# Substitutions in a minibinder against a Mucilaginibacter OmpR family regulator

A loop tyrosine, contacted by both interface helices of the starting minibinder, lay at the centre of the modelled site on this DNA-binding response regulator of the OmpR family from Mucilaginibacter.

Target sequence: MARNILIIEDDAEILRVLETVLTFHDFEVTGLDRTDDIIGAVKAYNPDLVLTDYMLPGLNGGRICQLIKGNEDTRHIPVILISAYHEQAIALVNFGYDAFVPKPFDINRLVKTINRFLN

Starting binder, 72 residues: MSEDEKTMSSILKEAGEILVEAEKKGKLTERMKKIAARILEIITLFPGLNPEEKKKEIEELKKLLEELRKLQ

Predicted structure:
């Protein structure tokens, strides 16, 4: 079965790289540069996993994670946070994300991390 | 990206740098962690704030960063 990944990333170059890499690995990919209604987006696209940057216009990745994990219908969906901010700072608050991937990201680490939740 | 988002990005980036440097030197304290966690909490909840609350929290973020700078 196709495995659907929702990506939220406002840097068009990074989003293009993520879409290319994940499509090469046989994932179905939907990319958004922002969202003001993450629960609505999740219900519309029905993703098996969410990849999100932290600093975004509109809802940021921390809030996105809190909203997904706080909703009974969506909290089962793994959320991976991709961020250029130091993990030491991001990890100080428990947003409930399932994994952290630093930017610039290692493609092998990213794919391995995704497969941990979808395989 | 709005001016507020640029300011918050800069503040979060510097807070992270301060924590990393302090950790390398064996000088990272619980107080520094608390300040950085508060910065992150404010930024995370920022989109839900009204304009007056946003202005107030930007000033609070600047205050928290200055406090963190004094501890390094």
């Amino acid at each position: 079965m196709a495995r659907n990944i929702l990506i939220i990333e406002d840097d068009a170059e990074i989003l293009r790289v993520l879409e290319t890499v994940l499509t090469f690995h046989d994932f179905e990919v939907t990319g958004l540069d922002r969202t003001d209604d993450i629960i609505g987006a999740v219900k519309a696209y029905n993703p098996d996993l969410v990849l999100t940057d932290y600093m975004l216009p509109g809802l940021n990745g921390g809030r996105i994670c809190q909203l997904i994990k706080g909703n009974e219908d969506t909290r089962h969906i793994p959320v991976i946070l991709i961020s250029a901010y130091h993990e030491q700072a991001i990890a100080l608050v428990n947003f409930g994300y399932d994994a952290f991937v630093p930017k610039p990201f290692d493609i092998n680490r990213l794919v391995k991390t995704i497969n941990r939740f979808l395989n | 990206m709005s001016e507020d988002e640029k300011t918050m990005s800069s503040i979060l980036k510097e807070a992270g740098e301060i924590l990393v440097e302090a950790e390398k030197k064996g000088k990272l304290t619980e107080r520094m962690k608390k300040i950085a966690a508060r910065i992150l909490e404010i930024i995370t909840l920022f989109p839900g704030l009204n304009p007056e609350e946003k202005k107030k929290e930007i000033e609070e973020l600047k205050k928290l960063l200055e406090e963190l700078r004094k501890l390094q």

That tyrosine, target Y54, was flanked by the stretch from M55 to R63 and by a hydrophobic patch comprising A89, I90, L92, V93 and F95. Binder helix 2 ran across both regions, while helix 1 also met target Y85, H86 and Q88. All structures and binding outcomes described here were computed, and none was measured. Each mutant was compared with the parent sequence, meaning the best design up to that point.

## L40→V

Binder L40, in helix 2, rested against target Y54, I90, V93 and F95. Shortening it to valine was predicted to boost binding greatly, and the mutant became the parent sequence. V40 kept target I90, V93 and F95, added A89, and met Y54 through a backbone hydrogen bond. The smaller side chain probably let the helix settle closer while still covering the hydrophobic patch.

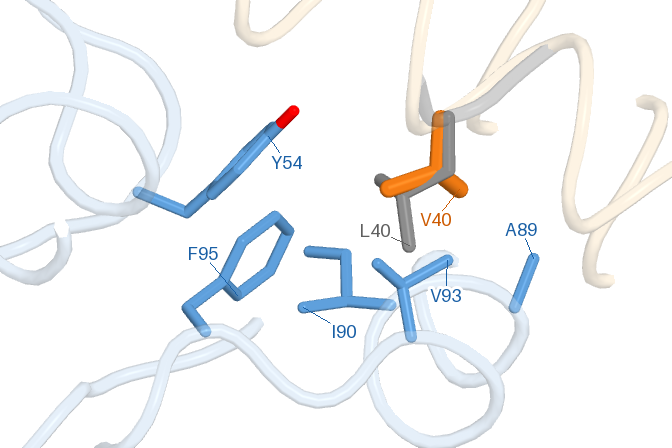
L40→V with target Y54, A89, I90, V93 and F95, showing the old side chain in gray, the new one in orange and target residues in blue. Each close-up shows one of several predicted models, with close polar atoms joined by dashes; the text goes by what most predictions agree on, which may be fewer bonds.

## K33→Q

K33 in binder helix 2 lay against target L92. Glutamine was predicted to diminish binding sharply and was not kept. The mutant could not be placed reliably on the target. Lysine's long aliphatic stem may cover the leucine while its charged tip stays in water, a combination that glutamine lacks.

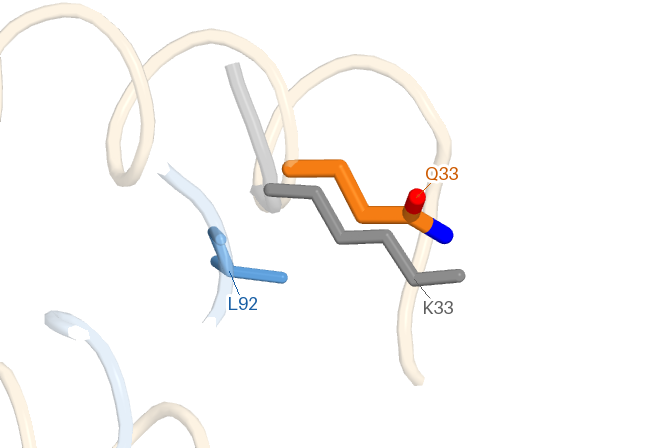
K33→Q beside target L92, with the mutant superimposed on the parent's pose.

## K13→S

In the parent sequence, K13 of helix 1 only grazed target H86. Serine left predicted binding essentially unchanged, so lysine stayed. S13 made the same marginal contact, suggesting that the lysine's length and charge had contributed little.

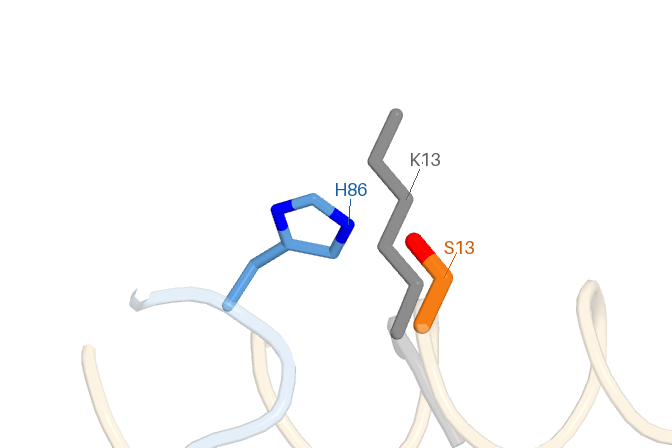
K13→S beside target H86.

## L12→S

Binder L12, in helix 1, sat among target Y54, M55, E87 and I90. Its replacement by serine was predicted to diminish binding severely, and leucine was retained. No dependable model of the complex emerged. A small hydroxyl side chain would presumably leave a gap where leucine had shielded a largely nonpolar surface.

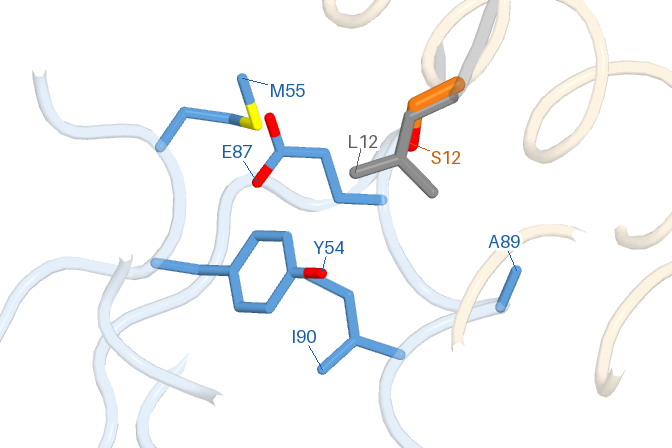
L12→S overlaid on the parent's pose, with target Y54, M55, E87, A89 and I90.

## A37→M

A37 of binder helix 2 was just within reach of target L92 and V93. Methionine was predicted to diminish binding and was not carried forward. M37 made fuller contact with both target residues, so the contacts alone did not explain the loss. Restraining such a flexible side chain may have cost more than the packing returned.

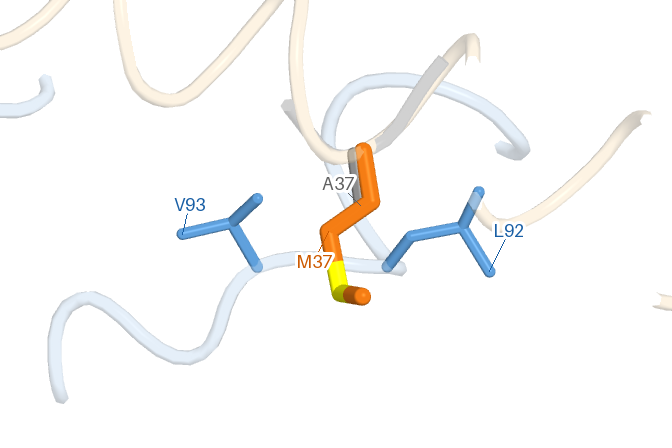
A37→M with target L92 and V93.

## L19→F and L45→V

This mutant altered binder L19, which contacted target A89 from helix 1, and binder L45, which brushed target R63 and Q66 from helix 2. Together the substitutions were predicted to diminish binding greatly, and neither was kept. The binder's placement became uncertain. A phenyl ring might have crowded target A89, or the β-branched valine might have weakened its helix, but the effects could not be separated.

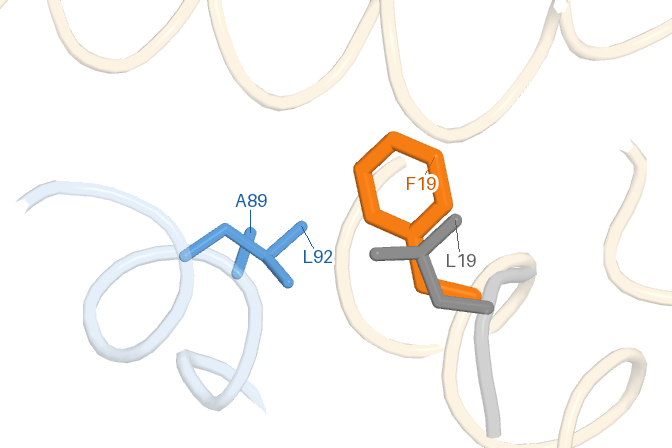
L19→F near target A89 and L92, with the mutant laid over the parent's pose.

## K13→L

Binder K13, still in only glancing contact with target H86, was changed to leucine. The substitution was predicted to boost binding and entered the parent sequence. L13 lay against target Y85, and elsewhere binder E17 gained contact with target H86 and binder I43 with target M55. Because serine had been neutral here, the gain probably came from placing a nonpolar side chain against the tyrosine ring, more than from removing the charge.

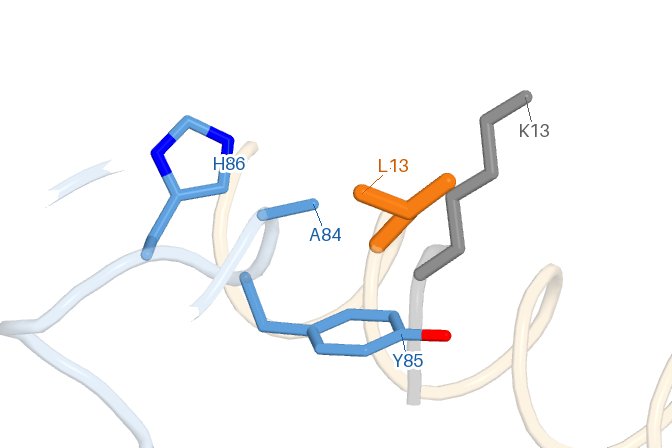
K13→L with target A84, Y85 and H86.

## L19→P

Proline replaced binder L19, the helix 1 partner of target A89. This was predicted to diminish binding steeply, and the parent sequence stood. P19 had no consistent contact with the target, and binder T44 lost its backbone hydrogen bond to target Y54. Proline lacks the amide hydrogen that a helix needs, so distortion may have compounded the loss of leucine's packing.

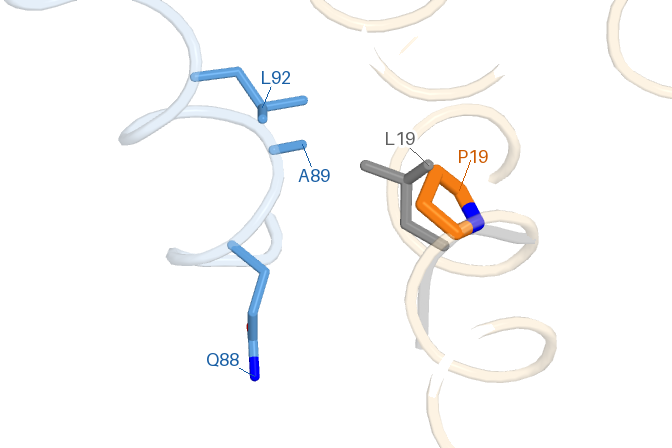
L19→P with target Q88, A89 and L92.

## V20→I

V20 in binder helix 1 touched target H86 and Q88. Isoleucine, larger by one methylene group, was predicted to diminish binding strongly and was set aside. I20 retained target H86 but lost Q88, while binder A37 came against target L92. The extra bulk may have shifted a closely fitted helix, although these modest contact changes hardly accounted for so large an effect.

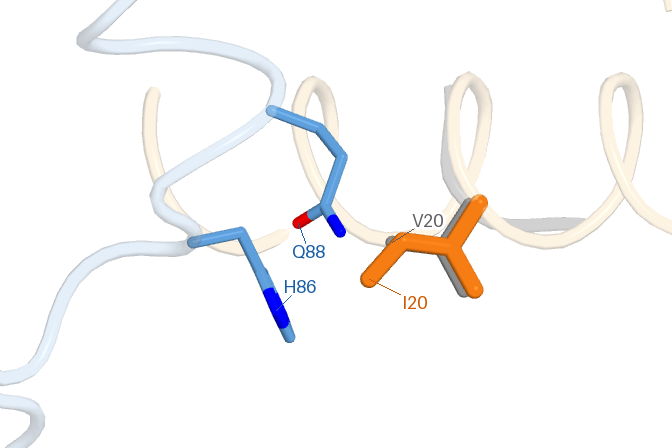
V20→I with target H86 and Q88.

## S9→Q

Binder S9, in helix 1, lay against target Y85 and formed a hydrogen bond with it. Glutamine was predicted to diminish binding by a wide margin, so serine remained. Q9 preserved both interactions, leaving no explanation in the contacts. One possibility is that a longer, more mobile side chain paid a greater entropic price for the same bond.

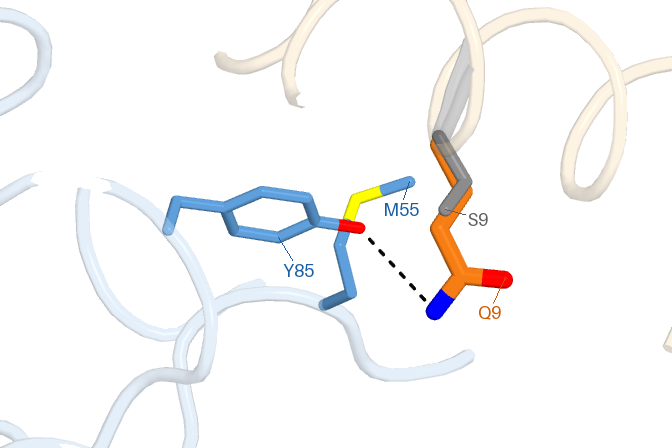
S9→Q with target M55 and Y85.

## P47→N and G48→E

At the end of binder helix 2, P47 rested on target G58 and N60, whereas G48 had no lasting contact. The double substitution was predicted to boost binding, and both changes joined the parent sequence. N47 formed hydrogen bonds to the backbone of target L56 and G58. E48 lay against target L59 and R63 and made a salt bridge with the arginine.

Elsewhere, binder L45 settled against target R63, and binder E5 met target M55 while approaching the like charge of target D10. Binder T44 lost its backbone hydrogen bond to target Y54. The new polar contacts plausibly outweighed these costs, since a loop offers unpaired backbone groups and an arginine suits a carboxylate. Neither substitution was tested alone.

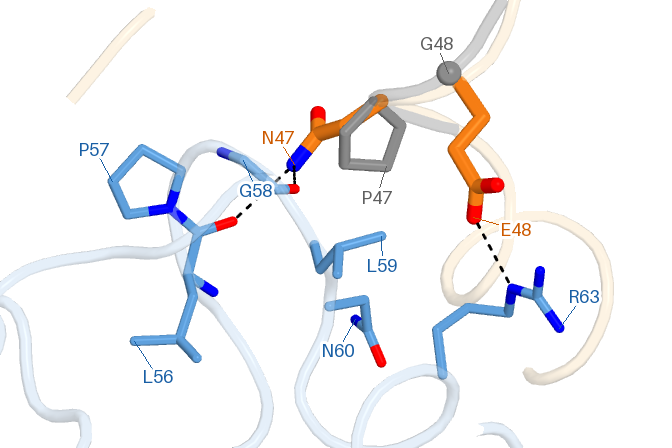
P47→N and G48→E with target L56, P57, G58, L59, N60 and R63.

## A36→F

A36 of binder helix 2 made only faint contact with target L92. Phenylalanine was predicted to diminish binding greatly and was not adopted. F36 reached target A89, and binder I43 gained a backbone hydrogen bond to target N60. However, binder E5, S9 and E17 lost their packing against target M55, Y85 and H86, respectively. The ring may have acted as a wedge that loosened helix 1.

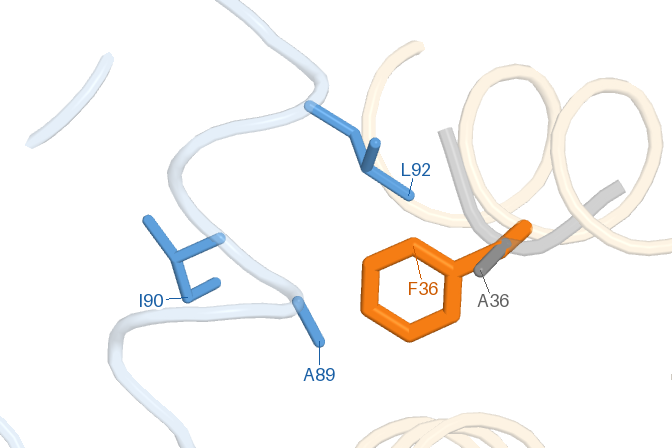
A36→F with target A89, I90 and L92.

## I43→W and L45→W

Tryptophan was introduced in binder helix 2 at both I43, which contacted target Y54 and M55, and L45, which contacted target R63. The pair was predicted to diminish binding severely, and the parent sequence was unchanged. Both tryptophans kept those partners, and binder W43 and T44 made backbone hydrogen bonds to target N60. Among other shifts, binder V40 gained target I90 but lost its backbone hydrogen bond to target Y54. The bulky rings probably reseated the helix, though either could have been responsible.

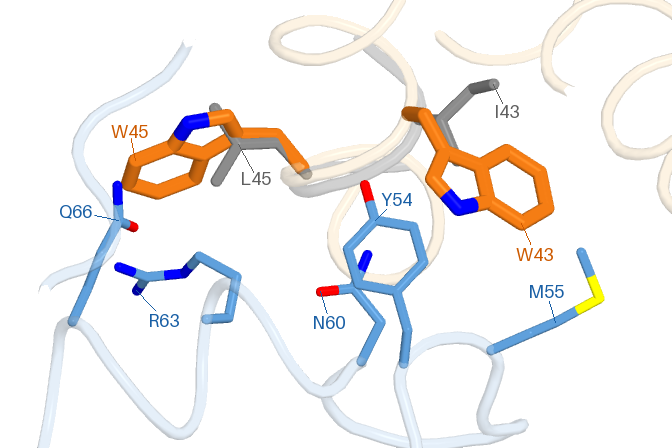
I43→W and L45→W with target Y54, M55, N60, R63 and Q66.

## A37→L

Binder A37, at the fringe of target L92 and V93, was changed to leucine. Predicted binding stayed about level, and alanine was kept. Like methionine, L37 made fuller contact with both target residues without any benefit. Extra packing at this edge of the patch appeared to be worth little.

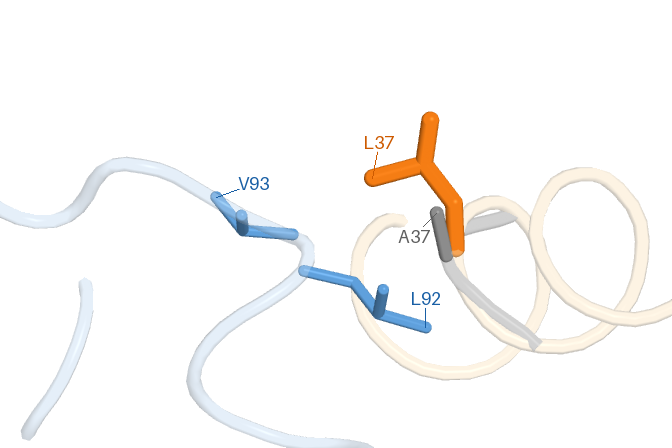
A37→L with target L92 and V93.

## E17→P and V40→L

Binder E17, in helix 1, touched target H86. Binder V40 contacted target A89, V93 and F95 and had a backbone hydrogen bond to target Y54. Introducing proline at the former and restoring leucine at the latter was predicted to diminish binding sharply, and both were discarded. P17 still touched target H86, but L40 contacted only target I90 and V93, and binder E48 lost its packing against target R63. The result agreed with the earlier preference for valine, although proline may also have strained helix 1.

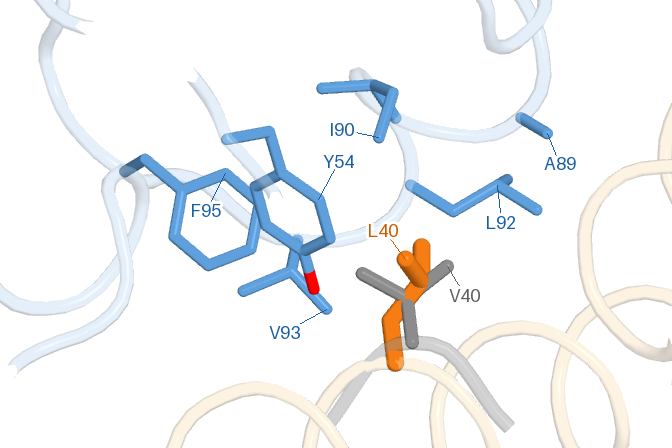
V40→L with target Y54, A89, I90, L92, V93 and F95.

## T44→D

T44 of binder helix 2 formed a hydrogen bond with target Y54 and was surrounded by target N60, G62, R63 and F95. Aspartate was predicted to diminish binding drastically, so threonine stayed. The mutant yielded no trustworthy bound arrangement. Despite the nearby arginine, stripping water from a carboxylate in this niche was probably costly, whereas threonine offered a hydroxyl for the tyrosine and a methyl group for packing.

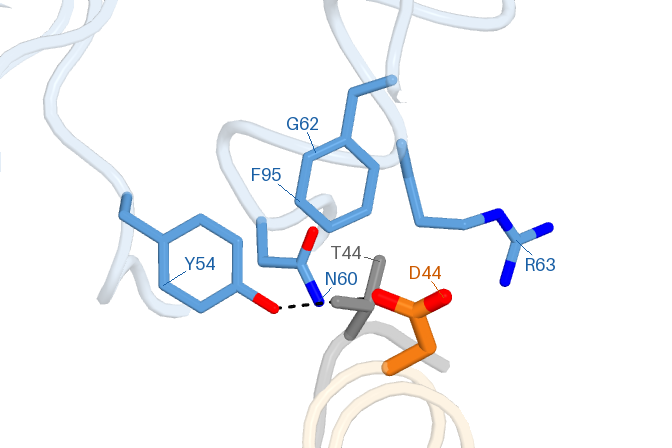
T44→D with target Y54, N60, G62, R63 and F95.

## L13→Y and A36→R

Binder L13 lay against target Y85, and binder A36 skimmed target L92. Changing them to tyrosine and arginine was predicted to diminish binding greatly, and neither change was retained. No well-defined complex was obtained. Arginine may have been too large for position 36, as phenylalanine seemed to be, but the tyrosine's own effect remained unknown.

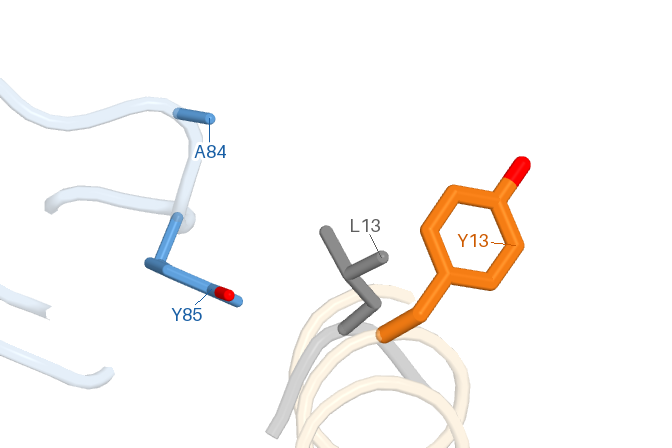
L13→Y near target A84 and Y85, with the mutant superimposed on the parent's pose.

## K33→F

Binder K33, still resting on target L92, was replaced with phenylalanine. The substitution was predicted to diminish binding strongly, and lysine remained. F33 also contacted target L92, so no lost partner explained the result. Taken with the glutamine mutant, this suggested that lysine's charge or flexible reach mattered in a way that nonpolar contact alone could not supply.

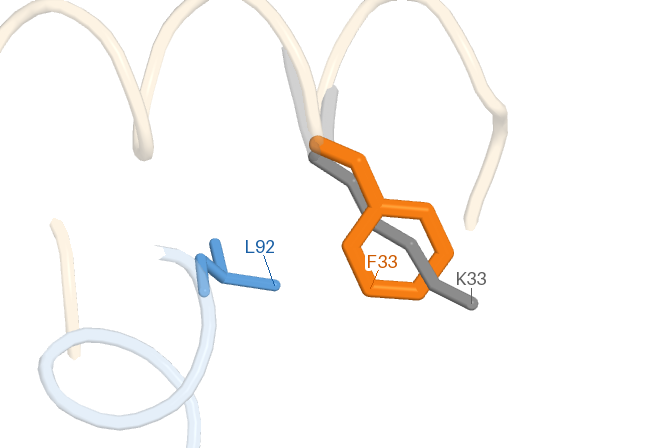
K33→F beside target L92.

## A37→S

Serine was placed at binder A37, which lightly touched target L92 and V93. It was predicted to make no appreciable difference to binding, and the parent sequence was retained. S37 kept the same faint contacts. The position thus appeared peripheral, accepting alanine, serine or leucine about equally, although methionine had fared worse.

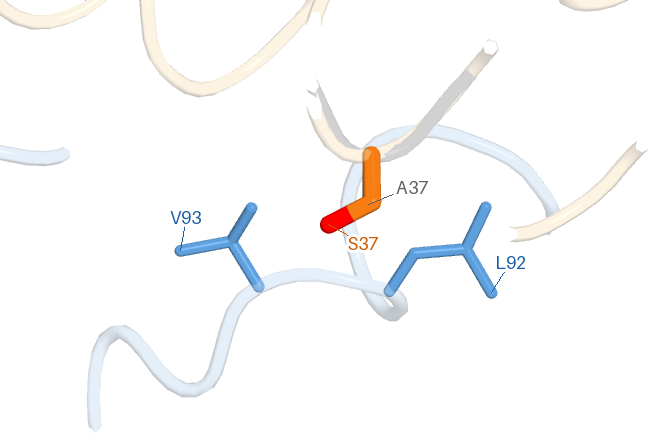
A37→S with target L92 and V93.

## K13→L, L40→V, P47→N and G48→E combined

The best design of the series carried these four substitutions. Together they were predicted to boost binding greatly over the starting binder, and the interface was modelled with confidence.

Final binder: MSEDEKTMSSILLEAGEILVEAEKKGKLTERMKKIAARIVEIITLFNELNPEEKKKEIEELKKLLEELRKLQ

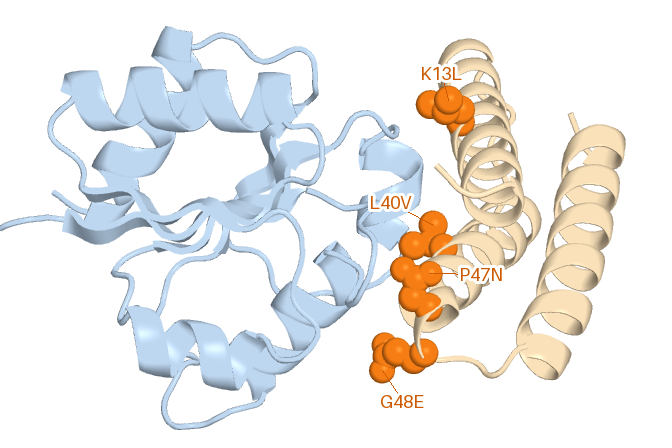
The whole final complex, with the target in pale blue, the binder in pale orange and side chains that differ from the start as orange spheres.

## What the predictions favored

The predictions favored a compact core around target Y54 and the hydrophobic patch. Binder L12 and I43 supplied aliphatic packing against the tyrosine, valine suited position 40 far better than leucine, and T44 provided a small, neutral hydrogen-bonding group. Along binder helix 1, the preferred side chains were serine at 9 and leucine at 13 against target Y85, leucine at 19 against target A89, and valine at 20 against target H86 and Q88. At the edges, the models favored binder K33 over target L92, and the binder pair N47 and E48 facing the target's loop backbone and R63.

They disfavored a small polar residue at binder position 12, a carboxylate at 44, longer side chains at 9 and 20, and glutamine or phenylalanine at 33. Mutants with proline in helix 1, bulky residues at 36 or tryptophans at both 43 and 45 also fared poorly, although several carried paired changes. Added contact at 37 brought no gain. Overall, predicted binding to this target was best served by modest, closely fitting side chains at the centre and complementary polar groups along the loop.